# An antibody Fv against a HicA family toxin

The binder covers a surface made of strand residues, neighboring loops and part of a helix near the target's C-terminus. That target is a HicA family toxin from a type II toxin-antitoxin system of Gammaproteobacteria. All structures here are computed, so every effect on binding is a prediction rather than a measurement.

Target sequence: MSANVKDVLQQLQGAGGSLRCDELRRLLETLGFEVRDGKKAGHKVVTHAGLPSFYSTSYTCGHGKNPEIKPAYVRNIRKMLEEREPELSQWLKGETS

Starting Fv: VH: QVQLQESGPGLVKPSETLSLTCTVSGFSVTSHNLHWVRQAPGKGLEWLGVIFPDGSTLYNTPFTSRLTISVDTSKNQFSLKLSSVTAADTAVYYCARYDNGLFDHWGQGTLVTVSS VL: EIVLTQSPDFQSVTPKEKVTITCRASQSVLKHLHWYQQKPDQSPKLLIKHASKLESGIPSRFSGSGSGTDFTLTINSLEAEDAATYYCQQTVKFPVTFGQGTKLEIK

Backbone model:
Amino acid sequence: MSANVKDVLQQLQGAGGSLRCDELRRLLETLGFEVRDGKKAGHKVVTHAGLPSFYSTSYTCGHGKNPEIKPAYVRNIRKMLEEREPELSQWLKGETS
Amino acid sequence: QVQLQESGPGLVKPSETLSLTCTVSGFSVTSHNLHWVRQAPGKGLEWLGVIFPDGSTLYNTPFTSRLTISVDTSKNQFSLKLSSVTAADTAVYYCARYDNGLFDHWGQGTLVTVSS
Amino acid sequence: EIVLTQSPDFQSVTPKEKVTITCRASQSVLKHLHWYQQKPDQSPKLLIKHASKLESGIPSRFSGSGSGTDFTLTINSLEAEDAATYYCQQTVKFPVTFGQGTKLEIK
């Protein structure tokens, strides 16, 4: 079953303060985003090869194995996904705007 | 009218740094993802990397230690630096604009030869 | 990394023949597969975008089809000016990758 942006947004909203970094990465990957390590420890850079005007965005993971992510980063990701939902939904269907 | 044009030295000595500039017109360097692609003589196209409008970069894996892509917004230019070159870096270098997931405009290309 | 494999590497063709070039992706790229034409000493030129959409100004004898992993570029009635190297390119995942190229020559 293909992922859709609405389902990911619902999962992010439902996670509250307990979302782990691996969970966020996997959710983003279902939408075609790629998550890579940045220069600073714990820093993650998010890109999407297919979105026409998408810039990168970023978030920071804490220390340790599979740490929790601060709620402020989750809110920023949700806002980005809401803003880009129409073009991302088209891209996921194999269409362009 | 959208245009991209590469400029820089056509000859670079081994172990030195290859440096190219792409001058763009008809759009801002901050409005699109901007890429470098190269083509060795008689070979296929090889993607080198991209600079995004926010200044972040992503490089193809073989080049991560040697490649720098940067932008000069005041000149509406972006550039490539490739350090420690060898003869294997001899190629035509293209800059290209990325739009809607594809390269809609390319520069004319500039041949860079790495030779003593 | 998504590998794109074109077939054939080279084809010698007679004018007015139908030519078919294939591109196979190592994983699904949906319809985000584009075709470029490159003539000697020129930069690549976009022909087909998103598998099947003809770029403005490209002759209608060019067409594209496919989805997922298997894609085809077709030249329905070859003209002498179509002698070139053709590349497919995907935009689903970085690094951006191209097929190895298919060179068409006129007999």

The prefixes H: and L: mark the binder's heavy and light chains, and target residues have no prefix. Numbering is sequential along each chain and follows no antibody scheme. Each candidate is made from the running best, initially the starting Fv, and compared with it.

## The light-chain face

What does L:H32V do in CDR-L1?

Result: The substitution is predicted to be very damaging. L:H32 hydrogen-bonds to both the backbone and side chain of W91 and rests against W91 and G94. Valine's side chain cannot form those bonds, a plausible cause, although the candidate yields no reliable pose to inspect.

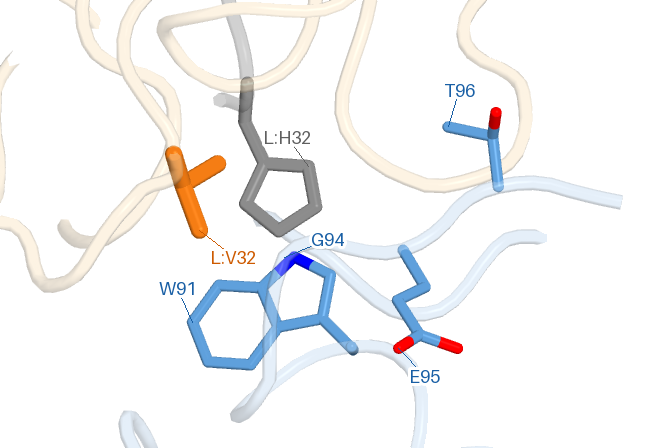
L:H32V beside W91, G94, E95 and T96, with the old side chain gray, the new one orange and target residues blue. These views use one predicted model apiece and draw its polar contacts as dashes; a bond that most other predictions lack is treated as absent in the text.

How does L:T91V + L:F94D fare in CDR-L3?

Result: Predicted affinity is lower. In the running best, L:T91 grazes A49 and G50, while L:F94 lies against A49 and hydrogen-bonds through its backbone to E34. Aspartate near the acidic E34 may be unfavorable, but the new pose is uncertain and either substitution could contribute.

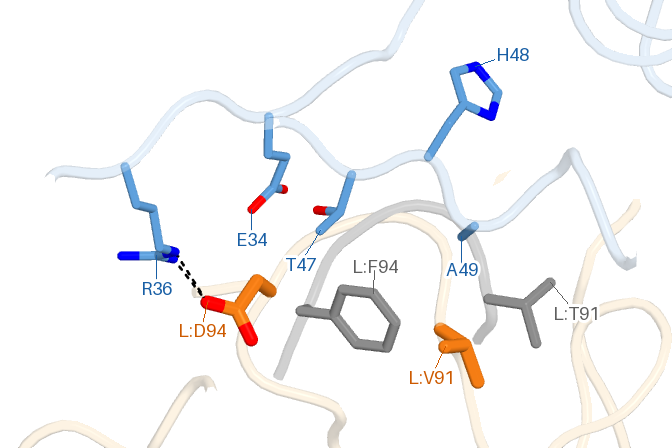
L:T91V + L:F94D with target E34, R36, T47, H48 and A49.

What about L:T91V alone?

Result: This candidate also ranks lower. Valine keeps threonine's branched shape but replaces its hydroxyl with a methyl, suggesting that the polar group matters. Threonine's faint contacts with A49 and G50 do not show why, and the candidate has no dependable pose.

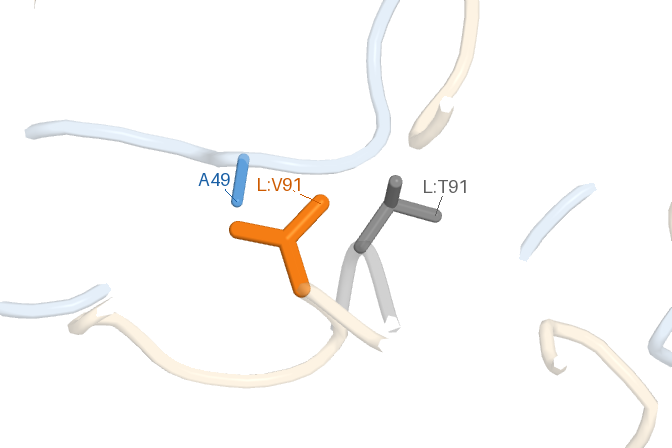
L:T91V next to target A49.

## The heavy-chain loops

What happens with H:P53Q + H:G101F, in CDR-H2 and CDR-H3?

Result: The pair is predicted to destabilize the complex severely. H:P53 originally sits against Y55, and H:G101 just reaches A49 and G50. Both replacements are larger and may crowd the interface, but the candidate cannot be placed with confidence and their effects cannot be separated.

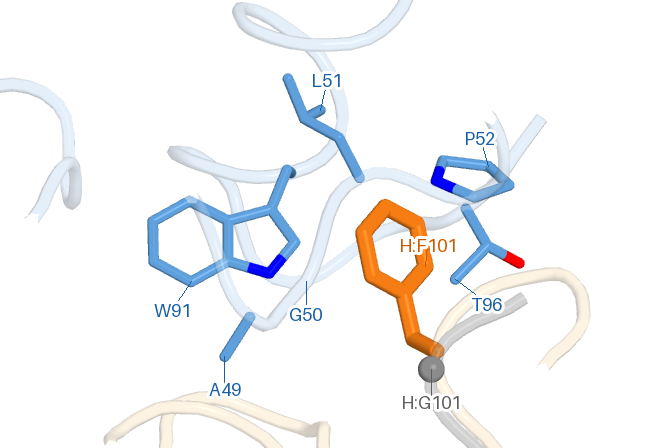
H:G101F laid onto the earlier design's pose, near target A49, G50, P52 and W91.

How does H:S56L affect CDR-H2?

Result: It is predicted to be advantageous and becomes the running best. The binder's serine hydrogen-bonds to target S56, whereas leucine packs against V45 on a strand. Covering that nonpolar side chain probably repays the loss of a bond that water can replace.

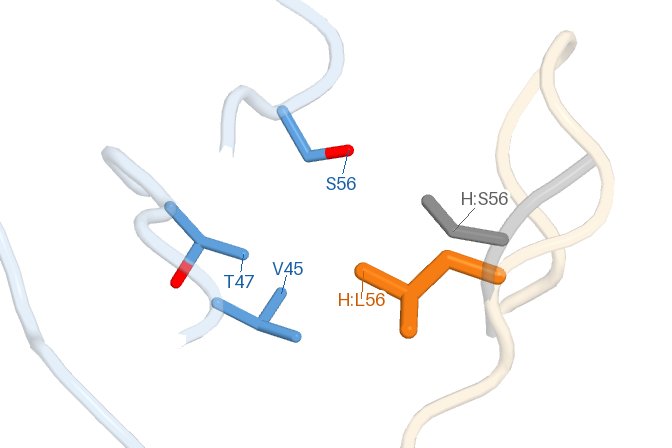
H:S56L facing target V45, T47 and S56.

## Around target E34

What follows from H:H32F + L:K93R, in CDR-H1 and CDR-L3?

Result: The pair is predicted to be tolerated, with essentially no change, and is not kept. Neither residue at H:32 holds a steady target contact. L:K93 only brushes E34 and A49 in the running best, while arginine packs against E34 and forms a salt bridge with it. An added charge pair need not bring a net gain, perhaps because both partners must shed water.

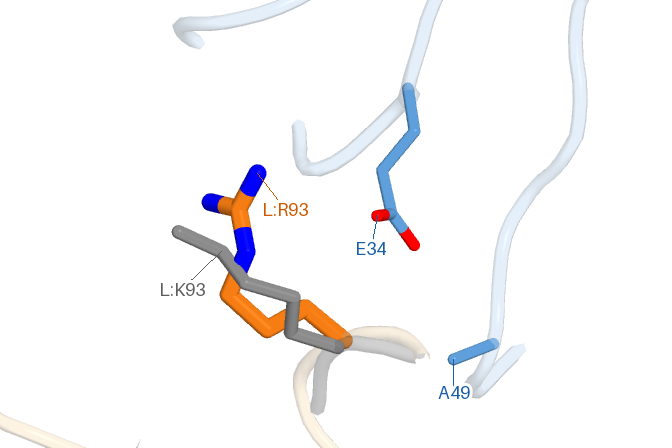
L:K93R beside target E34 and A49.

Where does L:K53H + L:F94E, in CDR-L2 and CDR-L3, rank?

Result: It ranks far lower, with no trustworthy pose. In the running best, L:K53 hydrogen-bonds to T96, and L:F94 contacts E34 and A49. The shorter histidine might miss T96 and glutamate might repel E34, but neither effect is isolated.

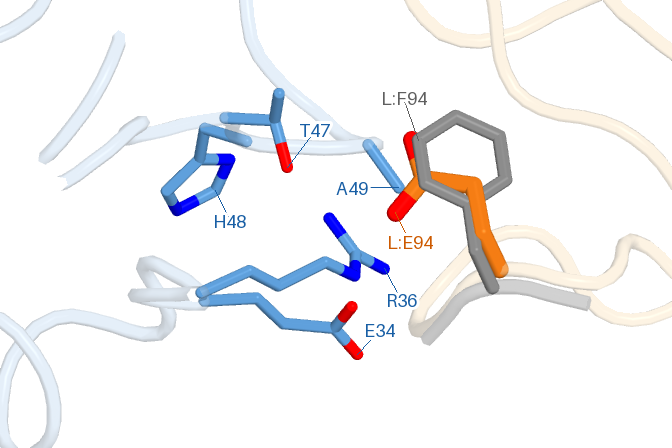
L:F94E among target E34, R36, T47, H48 and A49.

What does the uncharged substitution L:F94N do?

Result: Predicted affinity is much lower. Asparagine keeps the backbone hydrogen bond to E34 and adds one from its side chain, but loses the packing against A49. Polar bonding appears to be a poor replacement for the large nonpolar ring.

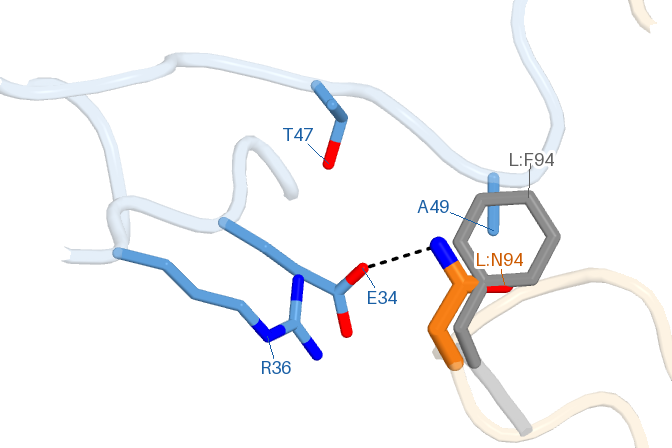
L:F94N with target E34, R36, T47 and A49.

## CDR-H2 and the target strands

How does the complex respond to H:P53A?

Result: The substitution is predicted to be harmless, ranking about level, and the running best stays. Alanine gives up proline's contact with Y55, while elsewhere L:K53 gains a hydrogen bond to the T96 backbone. The proline contact seems dispensable, at least with a small replacement.

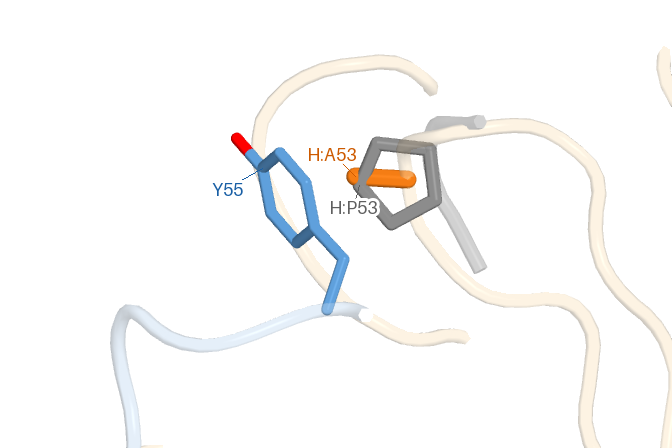
H:P53A beside target Y55.

What is the effect of H:L56G?

Result: It is predicted to be harmful. Glycine loses leucine's packing against V45 and makes no lasting contact of its own. New contacts from H:F52 to T47 and from L:K53 to the T96 backbone do not compensate. Leucine outranks both serine and glycine, consistent with a benefit from reaching V45.

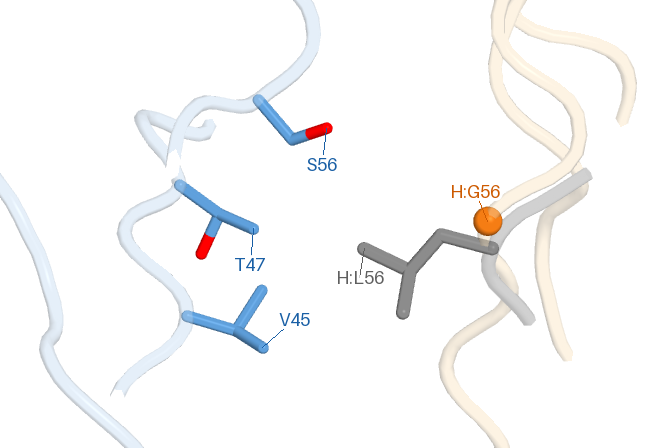
H:L56G near target V45, T47 and S56.

How does H:L58D + L:T91V compare?

Result: The candidate ranks far lower, and its pose is unresolved. H:L58 lies along R36, and L:T91 lightly touches A49 and G50. Aspartate could in principle pair with arginine, but it sacrifices nonpolar packing. L:T91V alone gave a milder drop in the starting Fv, so H:L58D probably adds to the cost.

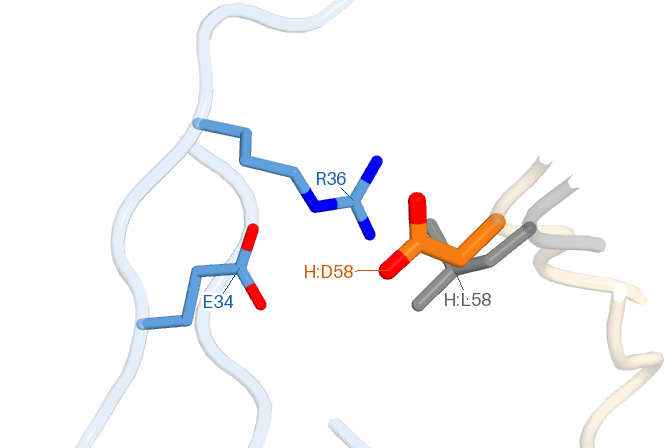
H:L58D with target E34 and R36.

## CDR-H3, CDR-L3 and the loop around target G50

What comes of H:N100G in CDR-H3?

Result: Predicted affinity is higher, and the substitution joins H:S56L in the running best. Asparagine skims G50 and P52, and glycine touches these and L51 just as lightly. The contacts explain little, though glycine's backbone freedom may let the loop settle with less strain.

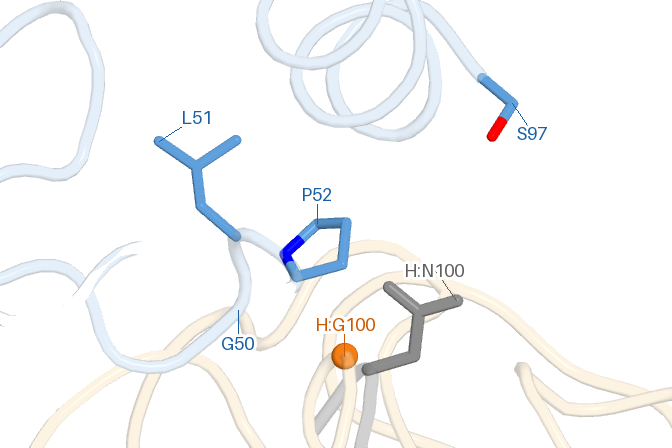
H:N100G near target G50, L51, P52 and S97.

On this background, what does H:G101F do?

Result: It ranks lower and is set aside. Phenylalanine packs against P52, replacing glycine's glancing contacts with A49 and G50. That limited packing may not repay the cost of fitting a bulky ring into this loop.

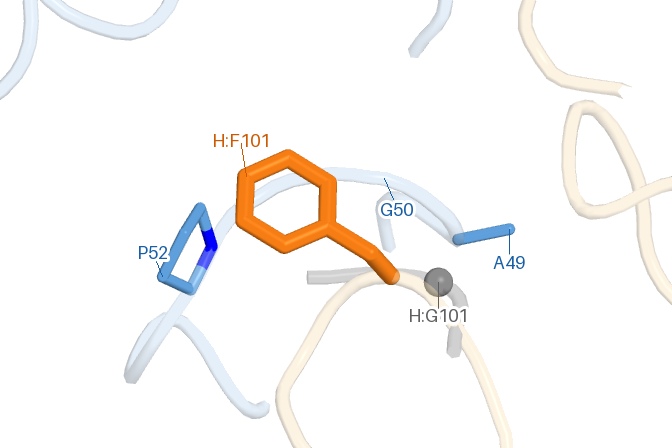
H:G101F beside target A49, G50 and P52.

And what does H:D99G + H:G101F do?

Result: The pair is predicted to stabilize the complex, and both substitutions enter the running best. H:D99 grazes P52 and S53, and its glycine replacement only P52. H:F101 now nestles among P52, E87, Q90, W91 and E95, spanning the target's loop and helix. H:Y98 shifts its hydrogen bond from the backbone of A49 to that of G50 and packs there, while H:L58 gains T47 and L:L30 loses G94.

Since H:G101F alone ranks lower, H:D99G makes the difference when the ring is present, plausibly by letting the loop reposition it. H:D99G is not tested alone.

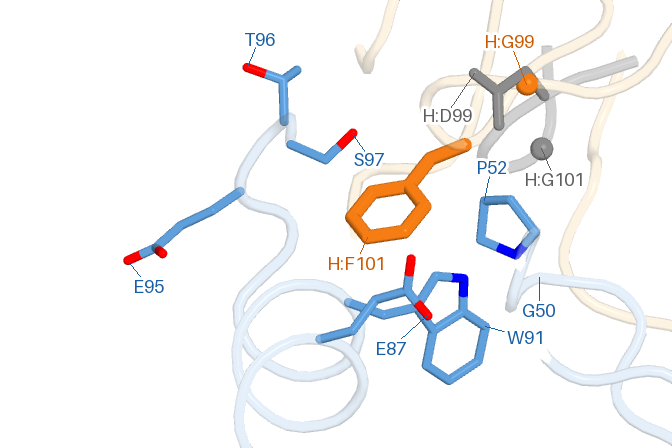
H:D99G + H:G101F with the old binder laid onto the new pose, near target G50, P52, E87, W91 and E95.

How does L:F94K fare in CDR-L3?

Result: It is predicted to be very harmful. Lysine retains both the backbone bond to E34 and the packing against A49, so local contacts do not explain the drop. Elsewhere, H:N33 gains hydrogen bonds to the L51 and P52 backbones, while H:F52 loses Y55 and L:K31 loses G94. The aromatic ring may help seat the whole Fv in a way that polar or charged replacements do not.

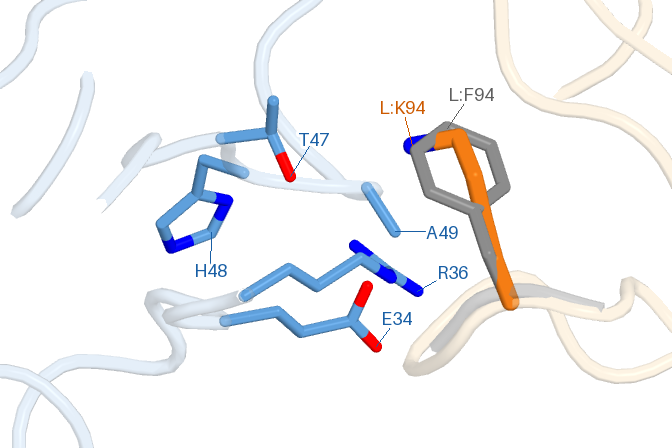
L:F94K among target E34, R36, T47, H48 and A49.

What does H:F101D change in CDR-H3?

Result: Predicted affinity is far lower. Aspartate rests only against G50, giving up the ring's contacts with P52, E87, Q90, W91 and E95. H:F52 and H:L58 both lose T47, and H:Y98 loses its bond to G50, although L:H32 gains packing against G94. A small acid probably fills this site poorly and may be repelled by E87 and E95.

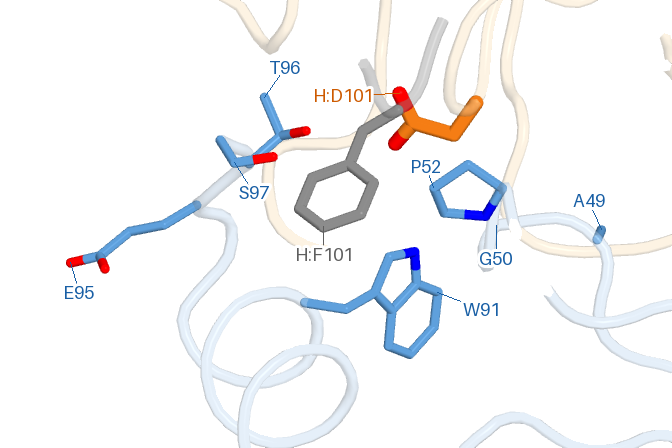
H:F101D near target G50, P52, W91 and E95.

## The whole interface

The best design overall carries H:S56L + H:D99G + H:N100G + H:G101F with an unchanged light chain. It ranks far higher than the start, and its interface is predicted with confidence.

Final Fv: VH: QVQLQESGPGLVKPSETLSLTCTVSGFSVTSHNLHWVRQAPGKGLEWLGVIFPDGLTLYNTPFTSRLTISVDTSKNQFSLKLSSVTAADTAVYYCARYGGFLFDHWGQGTLVTVSS VL: EIVLTQSPDFQSVTPKEKVTITCRASQSVLKHLHWYQQKPDQSPKLLIKHASKLESGIPSRFSGSGSGTDFTLTINSLEAEDAATYYCQQTVKFPVTFGQGTKLEIK

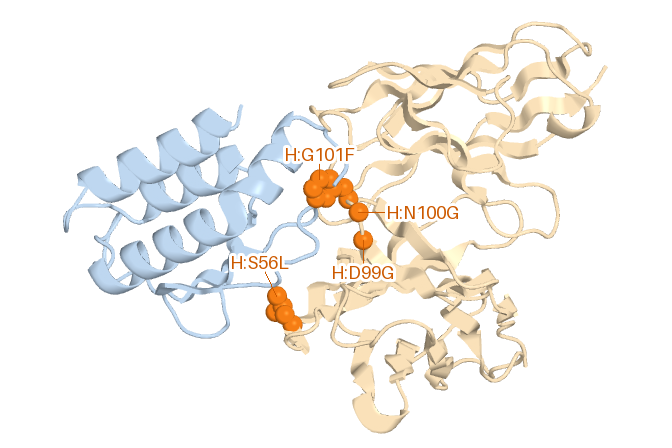
The final complex, with the target pale blue, the binder pale orange and side chains that differ from the start as orange spheres.

What does this target want from a binder?

In CDR-H3, the predictions favor an aromatic ring at H:101 between P52 and W91, provided glycine at H:99 accompanies it. They also favor glycine at H:100. In CDR-H2, they prefer a nonpolar side chain at H:56 that reaches V45 and, less certainly, leucine at H:58 against R36 and T47. H:F52 on T47 and Y55, H:D54 bonded to S56 and H:Y98 bonded to G50 also belong to the modeled interface, though none is varied.

On the light chain, the predictions favor keeping histidine at L:32 for hydrogen bonds to W91, phenylalanine at L:94 beside A49, and threonine at L:91. They argue against valine at L:32 or L:91, polar or charged residues at L:94, glycine at H:56 and aspartate at H:101. Extra polar contacts to E34 bring no predicted gain in the candidates that make them, whereas nonpolar packing is favored where the loop appears able to accommodate it.